The target was an ABM domain-containing protein from Alphaproteobacteria: MSRKPVVRMAELEIDPDTLETYRALLTEEIEASLALEDGVLSLSAVSIRDNPNRIRILEVYADQEAYEAHLRTPHFLKYKNQTAHMVTSLTLIEVDPIAMRAKP

The starting antibody Fv, with each chain numbered sequentially: VH: EVQLVQSGAEVKKPGSSVKVSCKASGGDARIYEISWVRQAPGQGLEWMGGINPILGTTNYAQKFQGRVTITADESTSTAYMELSSLRSEDTAVYYCARGPIDDIGFESWGQGTLVTVSS VL: NFMLTQPHSVSESPGKTVTISCTRSSGSITSNNVYWYQQRPGSAPTTVIYRNSYRPSGVPDRFSGSIDSSSNSASLTISGLKTEDEADYYCQSADYSQQEIVFGGGTKLTVL

Co-folded model of the target and the binder:
């Protein structure tokens, strides 16, 4: 068998008073990750309609080594450090893909 | 496959300090926070604090603020915990533990270091 | 700050099932993941459940974790009890408002 992707779901709640700042930091981190890390295959972040402080992120990494490399990057560390006080809840969920497709 | 190896047992007098080391071997590096957790004889686990070894940022439990200092030497993959102004109630086994920096749980634990404080 | 409350001890016979509770005193148990650790006498803790319900490699599938939001608790369930399961068990979560790790008080499991 070839490499096994790492796929995770993160469920977050963000302090409403810091939501706009959080969204900017998250967007910056996601854009840097896709631009600079070949092993980050997808980072898709959404908020729940009518509950904008509830964030869901689907994370897809090429393999375990790619995931671990991501955690060492300056852009991830900046995001993690600067958003630490903004996050009021975080749950990480292990998921198995059923189908993941995107058009070019 | 990552092993955390701690320094050996220590006997200390009240009022002194102790510094316990925790060296990570095998596996990869510094994507993990290193925490220190102690356990007095017959008691439960008590979190003392932790460090992000890349950033050097620390968090300490309020109970230990001012008495505990946690440091890391990235070049040797070693974390240190220093506890000052020791008292007899600081007699405990001190564990290092680590988990991914994007999580709150621990994947690996050191073998523990017994620190005995007696006059 | 919140506390995680566990029963002080539980006991059950080999082959039976035991459930160890972990109740959060304030705020929701679902706000953060819950971890479970096994500590045999004289040994360091080892992880038996991560992120509420998953088992590390090498942990038997007779260990399971669950969350009950209605009772604001997490549970560790051990089925098919064996004498080697006799140990102390700790739940753990985090208090994000205080940026602290929180352990439960621990439960001594005796297998009679």
């Amino acid at each position: 068998m070839s490499r096994k992707p790492v796929v995770r779901m993160a469920e977050l709640e963000i302090d409403p008073d810091t939501l706009e700042t959080y969204r900017a930091l998250l967007t910056e981190e996601i854009e840097a990750s896709l631009a600079l890390e070949d092993g980050v295959l997808s980072l898709s972040a959404v908020s729940i309609r009518d509950n904008p402080n509830r964030i869901r992120i689907l994370e897809v990494y090429a393999d375990q080594e790619a995931y671990e490399a991501h955690l060492r990057t300056p852009h991830f560390l900046k995001y993690k450090n600067q958003t630490a006080h903004m996050v009021t809840s975080l749950t990480l969920i292990e998921v198995d893909p059923i189908a993941m497709r995107a058009k070019p | 496959e990552v092993q955390l190896v701690q320094s050996g047992a220590e006997v200390k007098k009240p009022g002194s300090s102790v510094k316990v080391s925790c060296k990570a071997s095998g596996g990869d590096a510094r994507i993990y926070e290193i925490s220190w957790v102690r356990q007095a004889p017959g008691q439960g686990l008590e979190w003392m604090g932790g460090i992000n070894p890349i950033l050097g940022t620390t968090n300490y439990a309020q109970k230990f603020q001012g008495r505990v200092t946690i440091t890391a030497d990235e070049s040797t993959s070693t974390a240190y915990m220093e506890l000052s102004s020791l008292r007899s109630e600081d007699t405990a086994v001190y564990y290092c533990a680590r988990g991914p920096i994007d999580d709150i749980g621990f994947e690996s634990w050191g073998q523990g270091t017994l620190v005995t404080v007696s006059s | 700050n919140f506390m995680l409350t566990q029963p002080h001890s539980v006991s059950e016979s080999p082959g039976k099932t035991v459930t160890i509770s972990c109740t959060r005193s304030s705020g929701s148990i679902t706000s953060n993941n819950v971890y479970w650790y096994q500590q045999r006498p004289g040994s360091a803790p080892t992880t038996v459940i991560y992120r509420n319900s998953y088992r590390p490699s090498g942990v038997p599938d007779r260990f399971s974790g669950s969350i009950d939001s209605s009772s604001n608790s997490a549970s560790l369930t051990i089925s098919g009890l064996k004498t080697e399961d006799e140990a102390d068990y700790y739940c753990q979560s985090a208090d994000y408002s205080q940026q602290e790790i929180v352990f439960g008080g621990g439960t001594k499991l005796t297998v009679l």

Every structure and binding effect described here was predicted by computation rather than measured.

The first mutant, heavy p.Asp102Ile, was predicted to impair binding severely. In CDR-H3, the aspartate had formed a salt bridge with target Arg8, hydrogen-bonded to target Tyr67 and rested against target Leu71. Isoleucine can make neither polar interaction, which may be why the antibody could no longer be placed reliably. The starting design remained the running best.

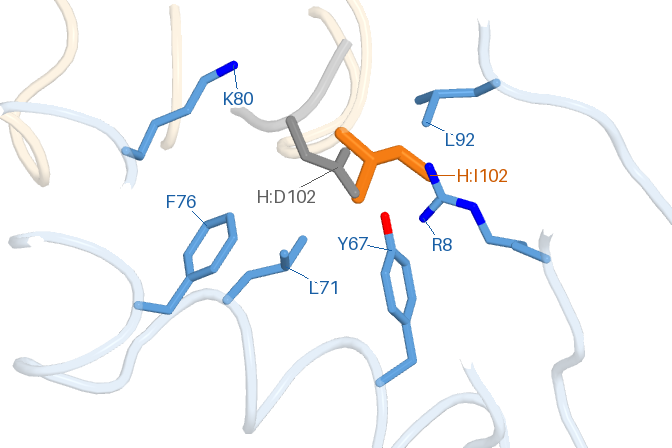
Heavy p.Asp102Ile laid onto the earlier pose, with the old side chain gray, the new one orange, and target residues including Arg8, Tyr67 and Leu71 blue. These views use one predicted model apiece and draw its polar contacts as dashes; the text goes by what most predictions agree on, which may be fewer bonds.

Light p.Tyr54Ala left predicted affinity essentially unchanged and was not kept. The CDR-L2 tyrosine had lain against target Glu94 and hydrogen-bonded to its backbone, whereas alanine only grazed it. Light Arg51 gained packing against that glutamate, perhaps compensating.

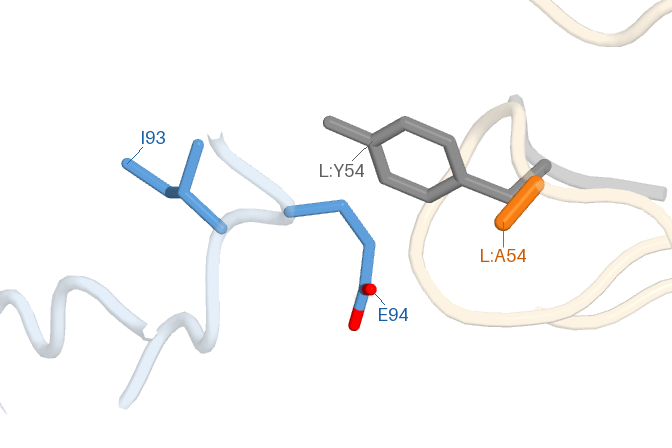
Light p.Tyr54Ala beside target Ile93 and Glu94.

Heavy p.Asp28Gln/light p.Thr30Ser was expected to reduce affinity. In CDR-H1, Asp28 had packed against target Arg72 and paired with its charge. The neutral glutamine merely brushed target Glu68, and heavy Ile31 lost contact with target Leu71. Light position 30 kept its backbone hydrogen bond to target Thr91, so the lost salt bridge seemed the likelier cause, though this pair alone could not establish that.

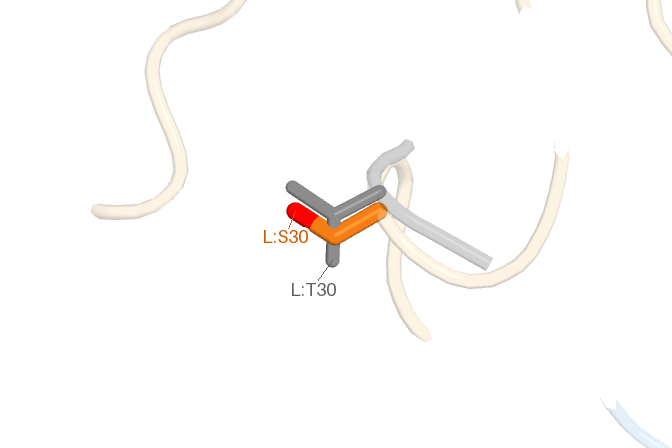
Light p.Thr30Ser, with no target residue near enough to draw.

For heavy p.Ile31Leu/light p.Tyr54Phe, the predicted effect was negative. Heavy Ile31 had nestled against target Glu68, Leu71 and Arg72. Leucine, which branches differently, found no stable contact, while heavy Arg30 and Tyr32 engaged target Arg72. The light-chain phenylalanine still lay against target Glu94 but lacked tyrosine's hydrogen bond. Since alanine had been tolerated there, a poorer fit at heavy position 31 was the more plausible explanation.

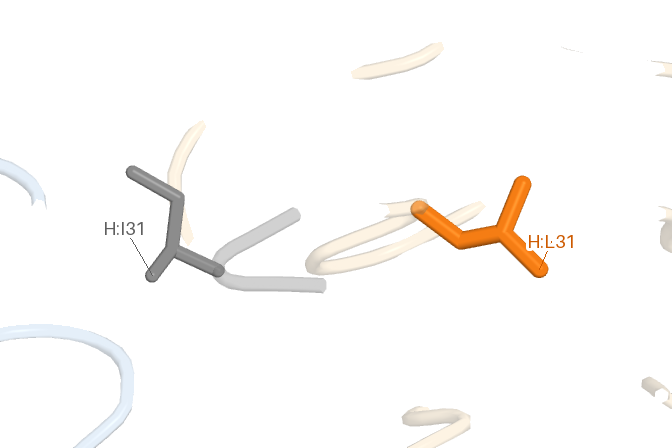
Heavy p.Ile31Leu, with the old binder laid onto the new pose and no target residue close enough to show.

Light p.Asn32Ser was predicted to improve binding and became the running best. Both side chains at this CDR-L1 position only skimmed target Leu90 and Thr91, but light Tyr96 in CDR-L3 gained packing against target Ser89. The smaller serine may have let the neighboring loops settle against the target strand, although its own contacts did not explain the gain.

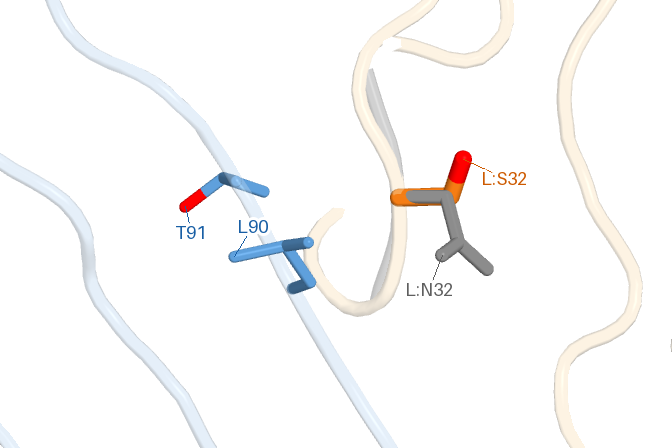
Light p.Asn32Ser near target Leu90 and Thr91.

Predicted affinity decreased sharply with heavy p.Asp102Tyr/light p.Gln99Val, and no dependable model of the complex emerged. Light Gln99 had made only glancing contact with target Ala84 and His85. Heavy Asp102 had more to lose, since a bulky, neutral tyrosine cannot replace its salt bridge to target Arg8. That was probably the main problem, though the valine was not tested alone.

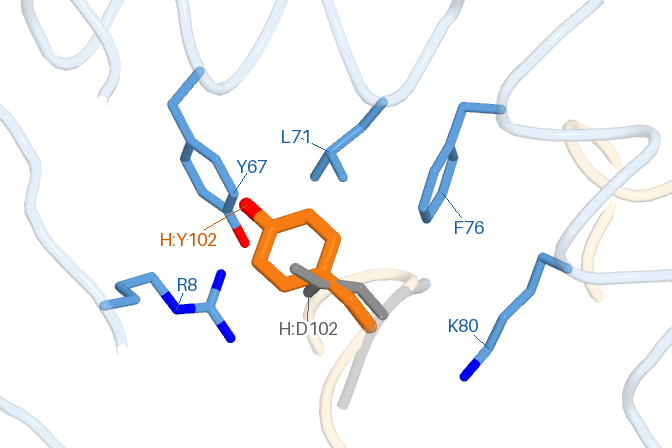
Heavy p.Asp102Tyr on the earlier pose, among target Arg8, Tyr67, Leu71, Phe76 and Lys80.

Heavy p.Ile101Glu/light p.Arg51Asp was computed to be highly unfavorable, leaving the binding geometry uncertain. Heavy Ile101 had covered target Leu71 and Phe76, a hydrophobic patch ill suited to a carboxylate. Light Arg51, though close to the positive target Arg8, had leaned on target Leu92 and formed a salt bridge with target Glu94, which aspartate would tend to repel. Either substitution, or both, could have been responsible.

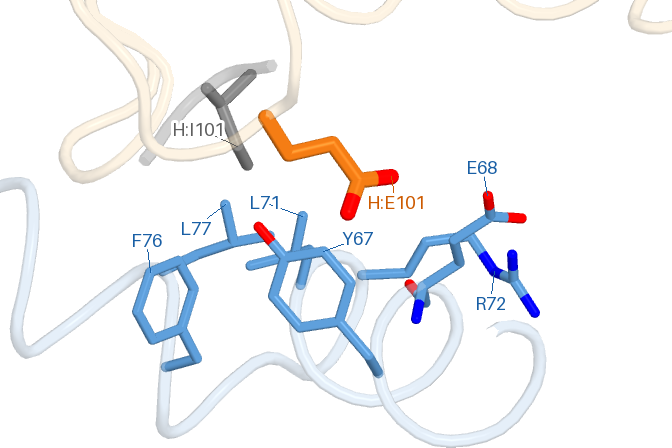
Heavy p.Ile101Glu on the earlier pose, with target residues including Leu71 and Phe76.

On its own, heavy p.Asp102Phe was expected to reduce affinity greatly, and it gave no trustworthy placement. Phenylalanine offered neither a charge for target Arg8 nor a hydrogen-bonding group for target Tyr67. As with isoleucine, hydrophobic bulk appeared to be a poor replacement for a small acid, even with target Leu71 alongside.

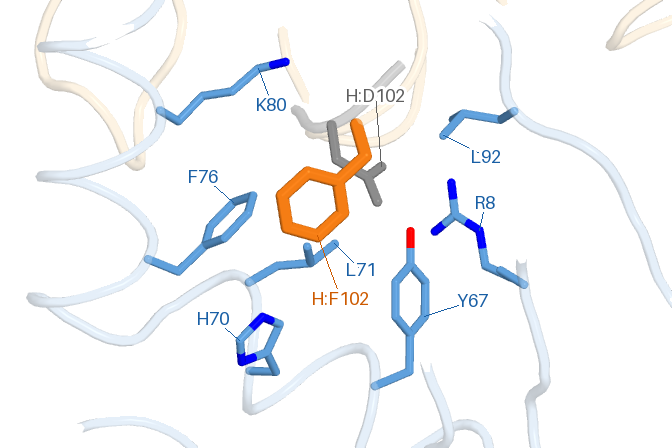
Heavy p.Asp102Phe on the earlier pose, with surrounding target residues including Arg8, Tyr67 and Leu71.

The predicted effect of light p.Ser31His was about neutral, so serine stayed. Histidine lost a backbone hydrogen bond to target Ser89 but still packed there, and it preserved the main-chain pairing with target Leu90. That pairing needs no particular side chain, which may explain the tolerance.

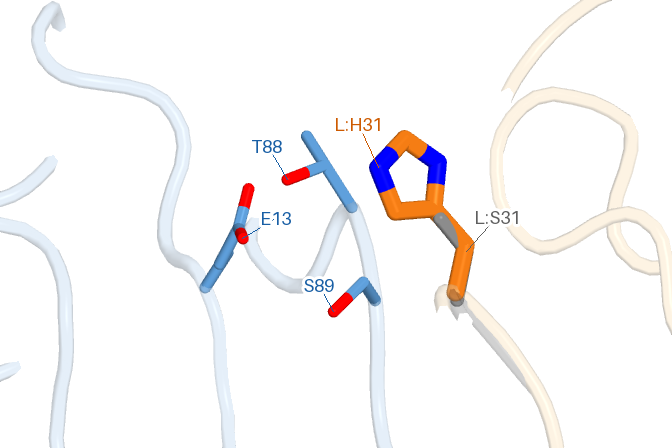
Light p.Ser31His with target Glu13, Thr88 and Ser89.

Light p.Asn33Asp was predicted to impair binding. Like asparagine, the aspartate sat against target Thr91 and hydrogen-bonded to the backbone of target Leu92, so the contacts did not account for the difference. One possibility was the cost of partly burying a charge where a neutral amide had served.

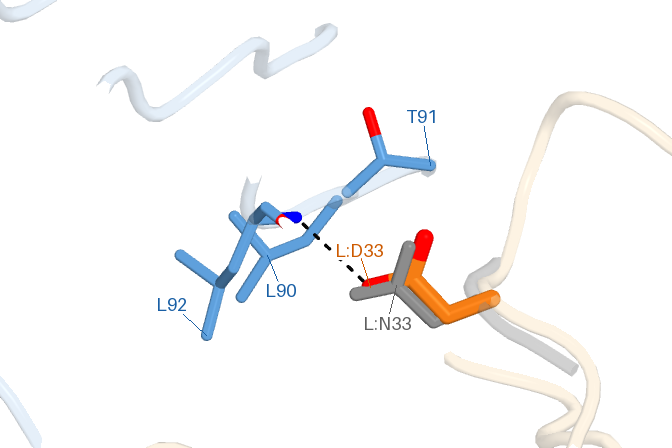
Light p.Asn33Asp alongside target Leu90, Thr91 and Leu92.

With heavy p.Ala29Phe/light p.Tyr54Asn, predicted affinity increased, and both substitutions entered the running best. Neither residue at heavy position 29 held a lasting target contact. Light Asn54 stayed against target Glu94 but gave up tyrosine's hydrogen bond to its backbone. Phenylalanine might have supported CDR-H1 from within, but the contacts offered no explanation, and neither substitution could be credited separately.

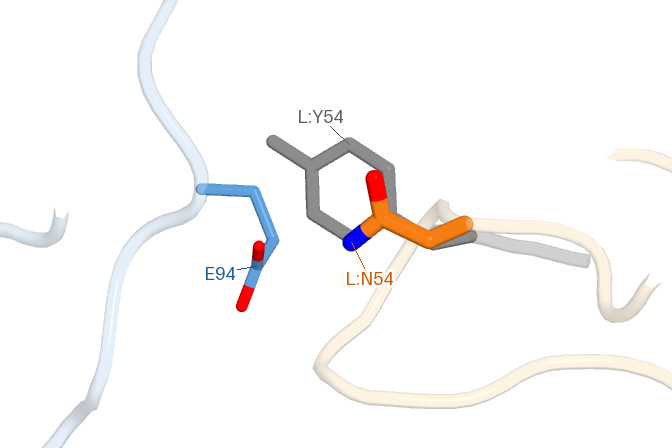
Light p.Tyr54Asn next to target Glu94.

Light p.Thr30Ser by itself made no appreciable difference to predicted affinity and was set aside. In this background, both residues made only marginal contact with target Ser89 and Thr91, so threonine's extra methyl seemed dispensable. This also pointed toward heavy p.Asp28Gln as the costly half of the earlier pair.

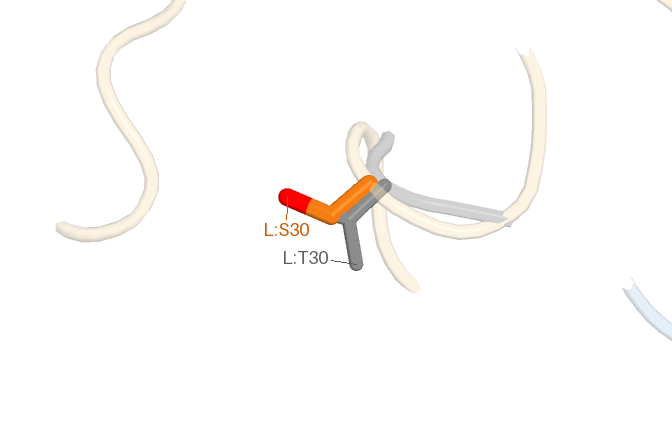
Light p.Thr30Ser, without any target residue in drawing range.

Heavy p.Pro100Tyr was expected to enhance affinity and was carried into the running best. The CDR-H3 proline had scarcely reached target Tyr67 and Leu71. Tyrosine packed against both and against target Glu68, and it hydrogen-bonded to target Gln64 and Glu68. An aromatic ring tipped with a hydroxyl apparently suited this helix face, which mixes hydrophobic and polar groups.

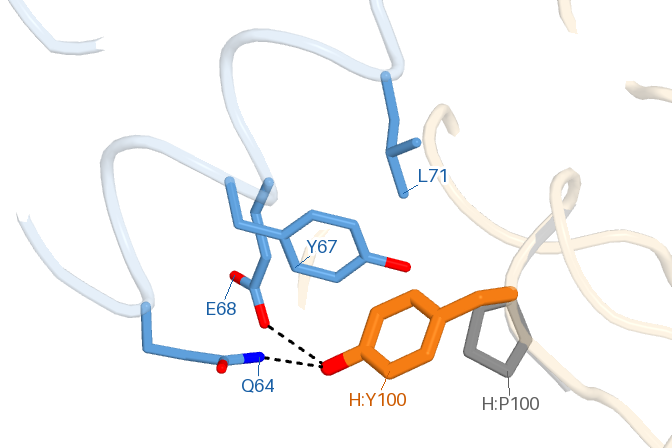
Heavy p.Pro100Tyr with target Gln64, Tyr67, Glu68 and Leu71.

The mutant heavy p.Arg30Tyr/light p.Gln99Thr was computed to be unfavorable. Replacing heavy Arg30 removed a positive charge near target Arg72, seemingly a benefit, but tyrosine made no persistent contact and heavy Ile54 lost its packing against that target arginine. Light Thr99 also lacked glutamine's faint contact with target Ala84 and His85. How the two substitutions shared the cost remained unclear.

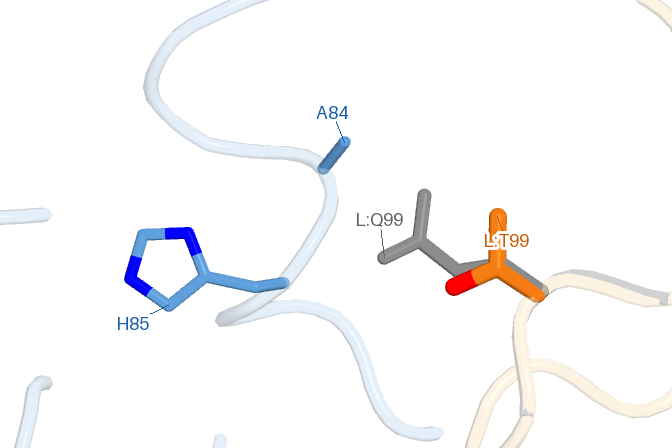
Light p.Gln99Thr near target Ala84 and His85.

Heavy p.Thr57Ala/p.Asp102Gly had a strongly negative predicted effect, with no reliable bound arrangement. Thr57 in CDR-H2 had only brushed target Asn81, whereas heavy Asp102 had engaged target Arg8, Tyr67 and Leu71. Glycine removed that side chain and may have loosened CDR-H3. Although the alanine could have contributed, the result suggested that excess bulk was not the only problem with replacing this aspartate.

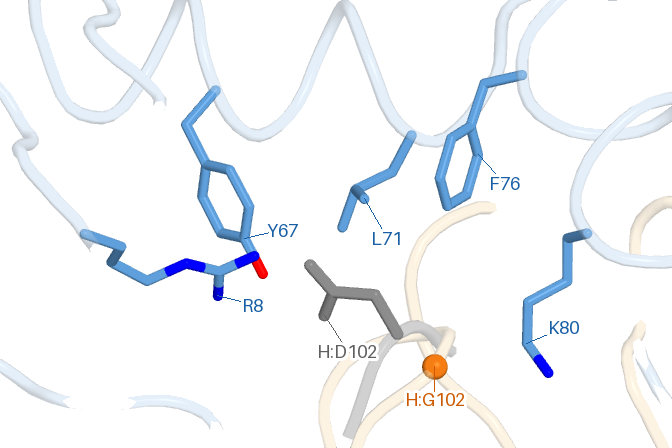
Heavy p.Asp102Gly on the earlier pose, with target Arg8, Tyr67, Leu71, Phe76 and Lys80.

The best design overall combined heavy p.Ala29Phe/p.Pro100Tyr with light p.Asn32Ser/p.Tyr54Asn. Its predicted binding was far better than that of the start, and its interface was modelled with confidence.

Its sequence: VH: EVQLVQSGAEVKKPGSSVKVSCKASGGDFRIYEISWVRQAPGQGLEWMGGINPILGTTNYAQKFQGRVTITADESTSTAYMELSSLRSEDTAVYYCARGYIDDIGFESWGQGTLVTVSS VL: NFMLTQPHSVSESPGKTVTISCTRSSGSITSSNVYWYQQRPGSAPTTVIYRNSNRPSGVPDRFSGSIDSSSNSASLTISGLKTEDEADYYCQSADYSQQEIVFGGGTKLTVL

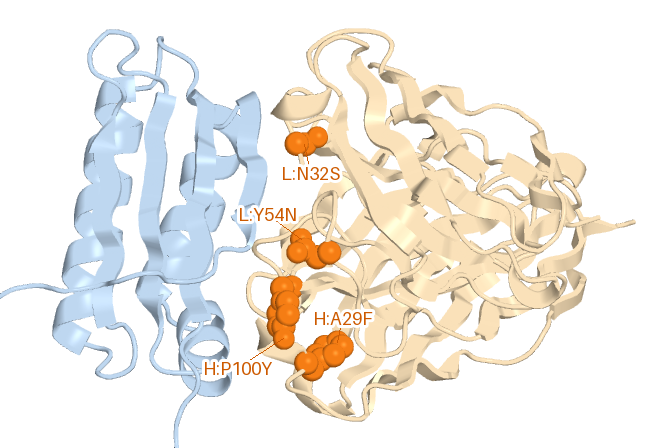
The whole final complex, with the target pale blue, the binder pale orange and side chains that differ from the start as orange spheres.

Against this target, the predictions favored a CDR-H3 with aspartate at heavy 102 for target Arg8 and Tyr67, a hydrophobic residue at heavy 101 for target Leu71 and Phe76, and tyrosine at heavy 100 reaching target Gln64 and Glu68. Paired substitutions also supported an acid at heavy 28 facing target Arg72 and isoleucine at heavy 31. Heavy Ile54 and Leu55 covered target Leu77 but were never varied.

Along the target strand, the preferred light chain offered backbone pairing at 31, a small serine at 32, a neutral amide at 33, tyrosine packing at 96 and arginine at 51 for target Glu94. Light positions 30, 31 and 54 tolerated some change. The predictions argued most consistently against replacing heavy Asp102, and also against an acid at light 33 or acids together at heavy 101 and light 51.